# Designing a nanobody against Imm1

The target is immunity protein Imm1 from Rugosimonospora.

Target sequence: MTTYTMAWGWDDDDPSGQHTIRVQTVEDVDTALNRLASDGAVRVIDVYEGVWAEGQPTPPYGFQLVWGHPERAALTWLGDDPAIAADPSLPEWTEPIPNDQDETPPHHTRITPAQVREALHQYIHTRRQPTNVRWEQH

Starting nanobody, numbered sequentially rather than by an antibody scheme: QVQLVESGGGLVQAGDSLRLSCAASGRTVSFLSLGWFRQAPGKERERVASISWYGSRTDYADSVKGRFTISRDNAKRTLYLQMNTLKPEDTAVYYCAARRGFLWGYWGQGTQVTVSS

All structures and binding outcomes here are computed predictions, not assay measurements.

## CDR2 and CDR3 position 101

Binder Y54 lies against target T104, P105 and H108, hydrogen-bonding to H108, while G101 grazes target D46, Y61, Q64 and L78. Does the Y54R, G101P variant hold the target more tightly?

Prediction: Seemingly not; its grip loosens greatly. No reliable bound structure emerges. Losing the aromatic ring or stiffening CDR3 with proline could be responsible.

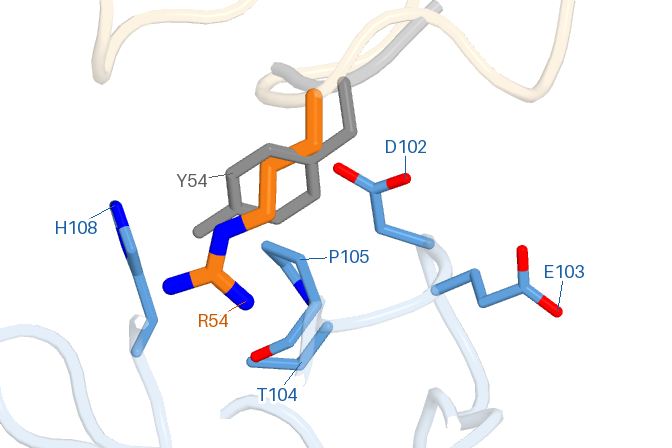
Y54R overlaid on the earlier pose near target T104, P105 and H108, with the old side chain gray, the new one orange and target residues blue. Throughout, dashed lines are the polar contacts of just the one model drawn; a bond that most other predictions lack is treated as absent in the text.

Binder S52 hydrogen-bonds to target D102, and G101 sits near target D46. Were the binder to carry S52N and G101L, how would it fare against the current lead?

Prediction: Likely worse. Its placement is uncertain, but both swaps add bulk where space may be short.

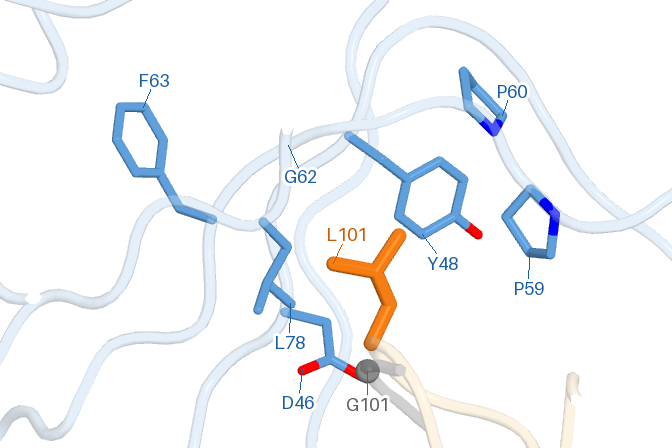
G101L beside target D46, Y48 and L78.

Binder R99 forms a salt bridge with target D12, while G101 makes only light contact. If we swap in R99N and G101K, does the binder hold on any differently?

Prediction: Yes, it loses hold. No clear binding arrangement emerges. Asparagine cannot keep the salt bridge, and lysine may crowd the glycine's site.

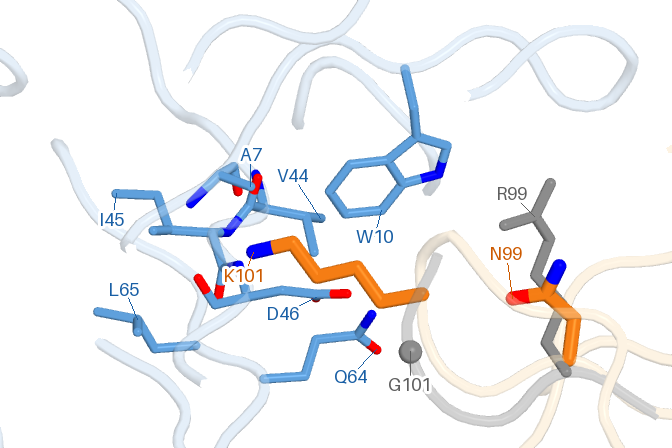
G101K and R99N overlaid on the earlier pose, with target W10, D46 and Q64.

## CDR2 and target residues 100 to 108

Binder R57 hydrogen-bonds to the target's D100 backbone and rests against its Q101, while S30 in CDR1 just reaches target H138. Do S30Q and R57S make this a better binder?

Prediction: No, a worse one. The variant cannot be placed reliably. R57 has more contacts to lose, though neither swap is tested alone.

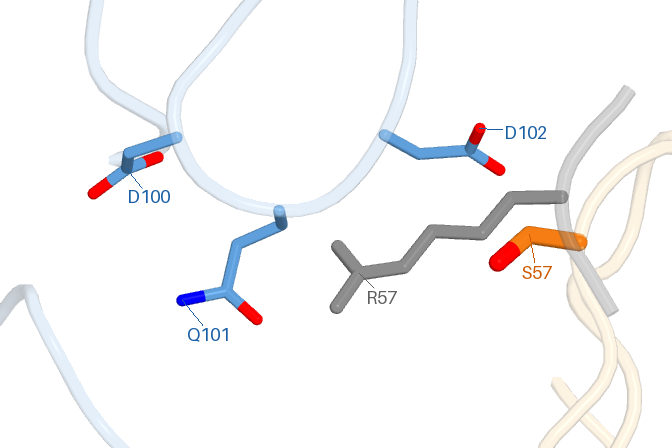
R57S beside target D100, Q101 and D102.

Binder Y54 and R57 hold opposite ends of one target stretch, at H108 and D100. Is combining Y54K with R57Y deleterious to binding?

Prediction: Yes, severely deleterious. The new contacts are unresolved, but disturbing both ends may release CDR2.

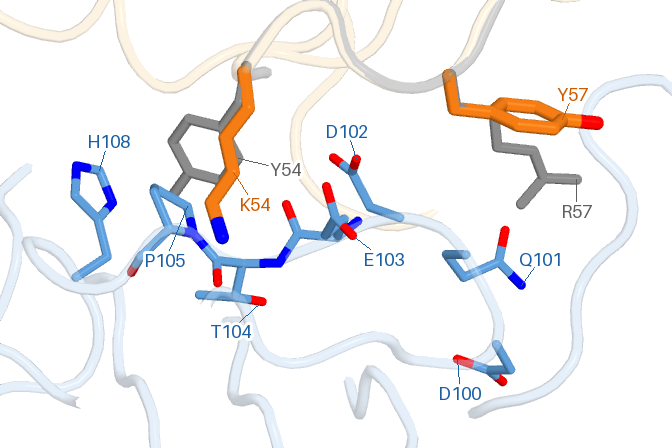
R57Y and Y54K overlaid on the earlier pose, with target D100, P105 and H108.

Binder S52 bonds to target D102, and L103 in CDR3 nestles against target P15, W52 and T58. Does the S52N, L103Q variant grip more tightly?

Prediction: Seemingly not; its grip is far looser. No dependable pose results. Polar glutamine may suit this largely nonpolar patch poorly, and S52N remains a suspect too.

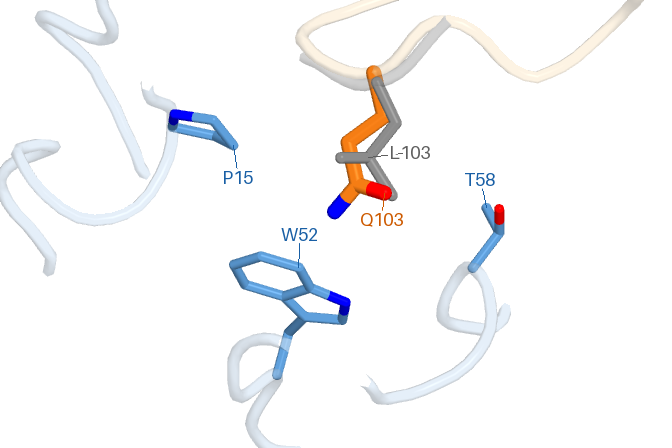
L103Q overlaid on the earlier pose, with target P15, W52 and T58.

Binder S52 and S56 touch target D102 and E103, respectively. With S52I and S56G, how would the binder compare with the current lead?

Prediction: Likely far worse, so the starting design remains the current lead. The bound structure is uncertain. Isoleucine lacks serine's hydrogen-bonding hydroxyl, and glycine may slacken the loop.

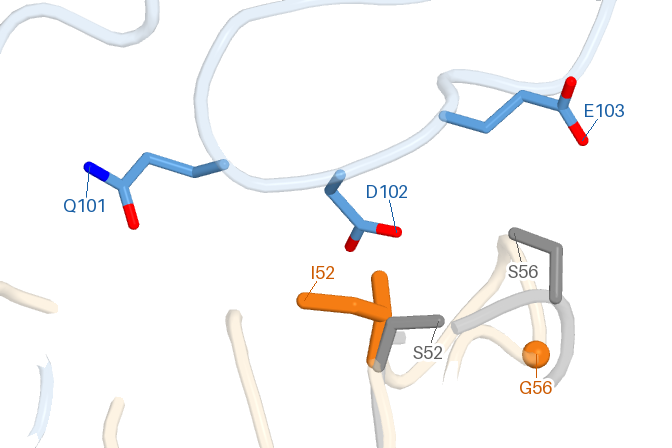
S52I and S56G overlaid on the earlier pose, with target Q101, D102 and E103.

## CDR3 and the aromatic residues of CDR2

Binder R99 pairs with target D12, and L103 contacts target P15, W52 and T58. If we swap in R99K and L103F, does the hold change?

Prediction: Yes, it holds on better, and this variant becomes the current lead. K99 keeps the salt bridge, while F103 meets target W10, Y48, W52, T58, P59 and Y61. Binder F102 trades target P15, Y48 and W52 for W8, V44 and Q101. Broader aromatic packing is a plausible cause, although K99 may contribute.

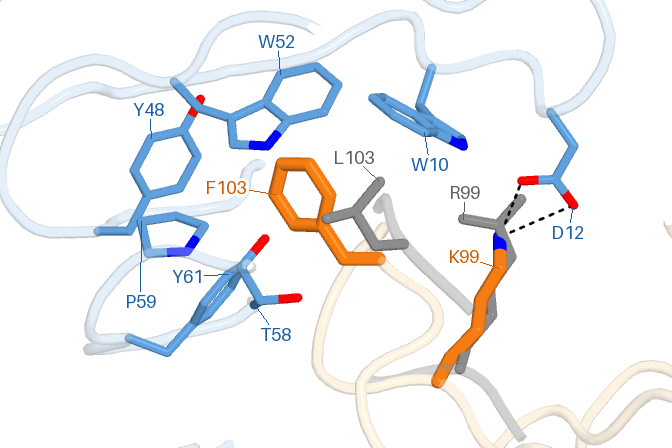
L103F and R99K with target W10, D12, Y48, W52 and Y61.

Binder Y54 now rests on target E103 and P105, while W104 brushes target D12 and T58. Do Y54I and W104I make a better binder?

Prediction: No, a much worse one. The binder shifts, with I54 touching target D102 and P105 and bonding to D102 through its backbone. I104 finds no lasting contact, and binder W53 leaves target P105. Either lost ring may help position the loops.

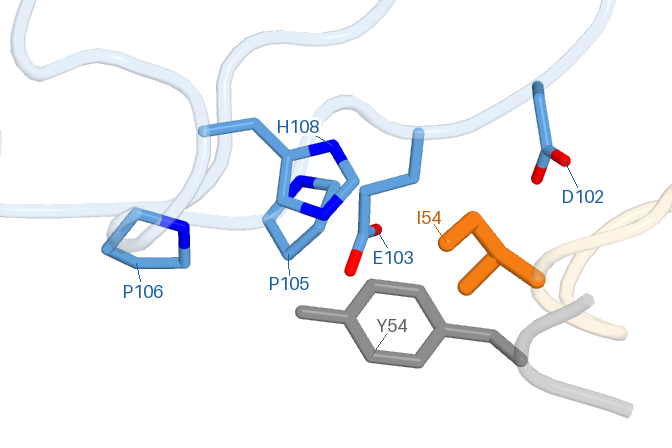
Y54I beside target D102, E103 and P105.

Binder W53 lies against target P105 and H108, and Y106 skims target P82. Is combining W53R with Y106N deleterious to binding?

Prediction: No, it is highly advantageous, and both swaps join the current lead. In a shifted pose, R53 hydrogen-bonds to target T76 and, through its backbone, D102. N106 only grazes target P57, T58 and P59. Binder R27 gains a bond to the target's P82 backbone and F31 reaches target L78, while T28, R100 and F102 each lose a contact. The new polar bonds and reseated CDR1 may explain the pair's gain.

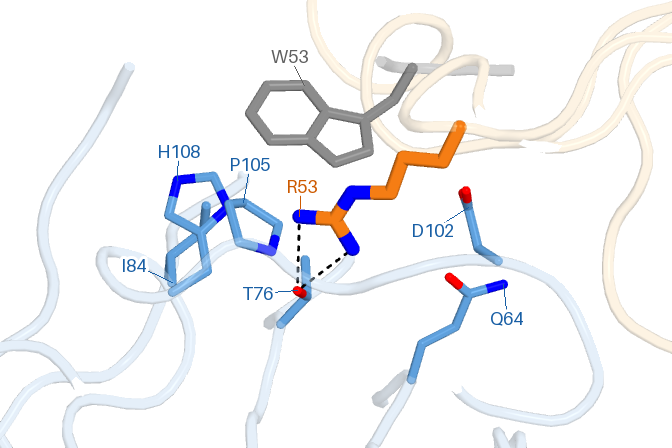
W53R among target Q64, T76, D102, P105 and H108.

## CDR2 around target D102

Binder G55 lightly touches target D102, while S56 bonds to it through both side chain and backbone, and also to the target's E103 backbone. Does the G55R, S56T variant hold more tightly?

Prediction: Seemingly yes, and both swaps carry forward. T56 keeps the side-chain bonds, drops its backbone bond and settles against target E103. R55 still hardly contacts target D102. Threonine's methyl may improve the fit, and arginine's charge may suit this acidic stretch.

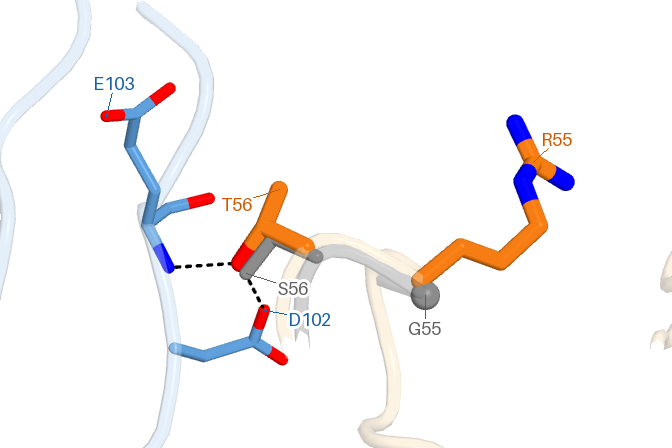
S56T and G55R beside target D102 and E103.

Binder R53 now hydrogen-bonds to target Q64, T76 and D102, and R57 to the target's D100 backbone. Were the binder to carry R53T and R57S, how would it fare?

Prediction: Likely far worse than the current lead. T53 has no stable partner, and S57 merely brushes target D102. The binder moves, and its F31 leaves target T76 and L78. The short, neutral replacements probably lack the reach and charge this surface favors.

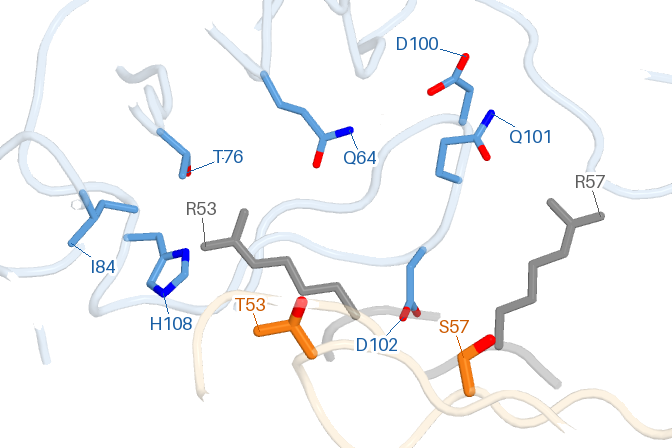
R53T and R57S with target Q64, T76, D100 and D102.

Binder T56 bonds to target D102 and the E103 backbone, while T28 in CDR1 grazes target P82. If we swap in T28S and T56A, does the binder hold on differently?

Prediction: Yes, it loses hold. S28 settles against target P82. A56 touches target D102 and E103 but bonds only through its backbone, to D102. Binder G101 also loses its bond to target Y61. The missing hydroxyl at 56 is a likely cost.

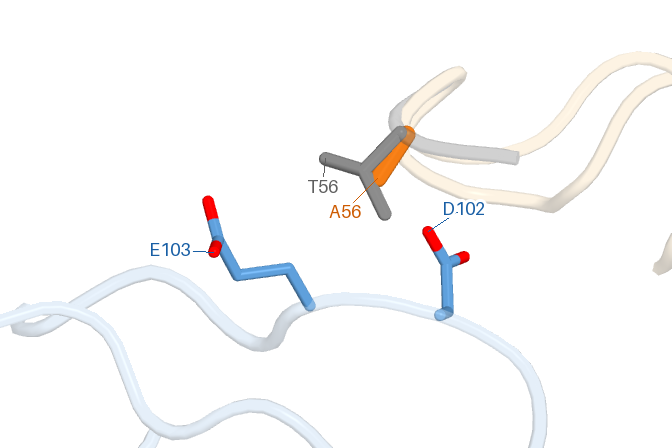
T56A beside target D102 and E103.

## CDR1 and CDR3 position 103

Binder F31 sits among target T76, L78, P82 and I84, and F103 now lies against target W52, A53 and E54. Do F31T and F103I improve the binder?

Prediction: No, they make it much worse. The pose changes, and T31 retains only target I84, while I103 meets target W10, W52, P59 and Y61. Binder R47 loses its salt bridge to target D12, and S52 its bond to target D102. The smaller side chains may fill these patches too poorly to maintain the pose.

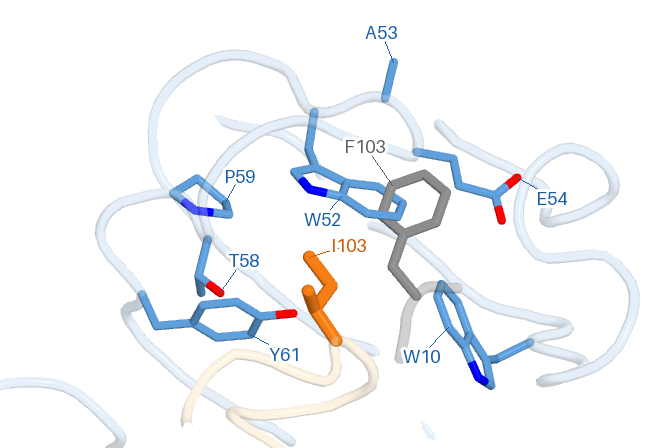
F103I among target W10, W52, P59 and Y61.

Binder R27 forms a salt bridge with target D81, bonds to the target's P82 backbone and touches its Q137; F103 contacts target W52, A53 and E54. Is combining R27Y with F103E deleterious?

Prediction: Yes, strongly deleterious. Y27 touches only target P82, E103 only target W52, and binder R100 loses target W52 and Y61. Removing a salt bridge and adding negative charge against an acidic target may both hurt.

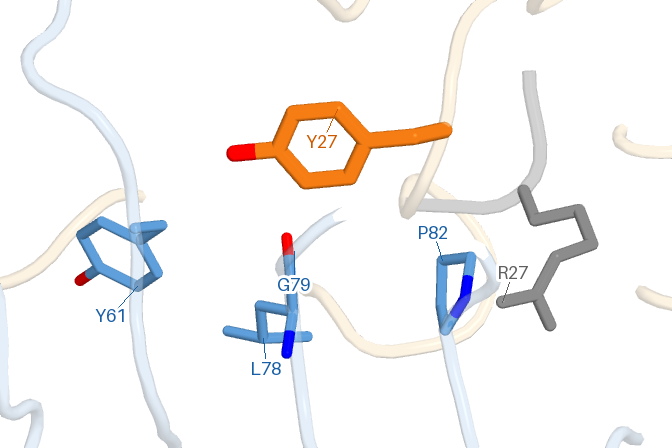
R27Y near target Y61, L78 and P82, with the old binder overlaid on the new pose.

## The whole interface

The best design carries W53R, G55R, S56T, R99K, L103F and Y106N. It has a confidently modelled interface and is predicted to bind far better than the start.

Final sequence: QVQLVESGGGLVQAGDSLRLSCAASGRTVSFLSLGWFRQAPGKERERVASISRYRTRTDYADSVKGRFTISRDNAKRTLYLQMNTLKPEDTAVYYCAAKRGFFWGNWGQGTQVTVSS

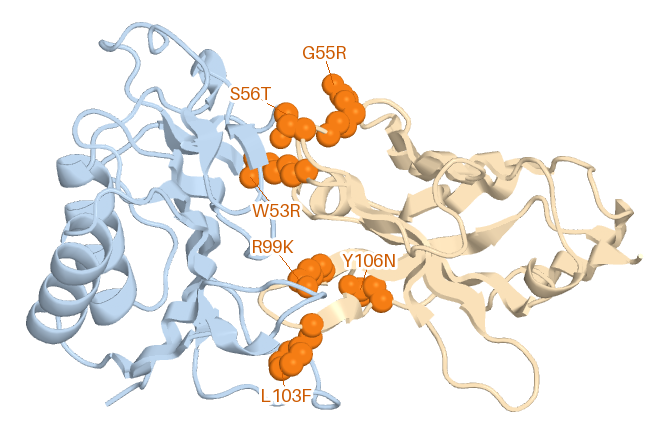
The final complex, with the target pale blue, the binder pale orange and changed side chains as orange spheres.

Because every swap comes paired, preferences at single positions are inferences. The predictions favor long, positive binder side chains: R27 for target D81, R47 and K99 for target D12, R53 for target Q64 and T76, and R57 for the target's D100 backbone. Beside target D102, they favor small hydroxyl-bearing residues, S52 and T56.

They also favor aromatic packing: binder F31 near target L78 and I84, Y54 against target P105 and H108, F102 against target W10, and F103 against target W52, with binder W104 bonding to target D12.

The predictions argue against replacing binder G101, enlarging S52, removing the hydroxyl at 56, giving up the contacting arginines or aromatic rings, or putting a polar or acidic side chain at 103.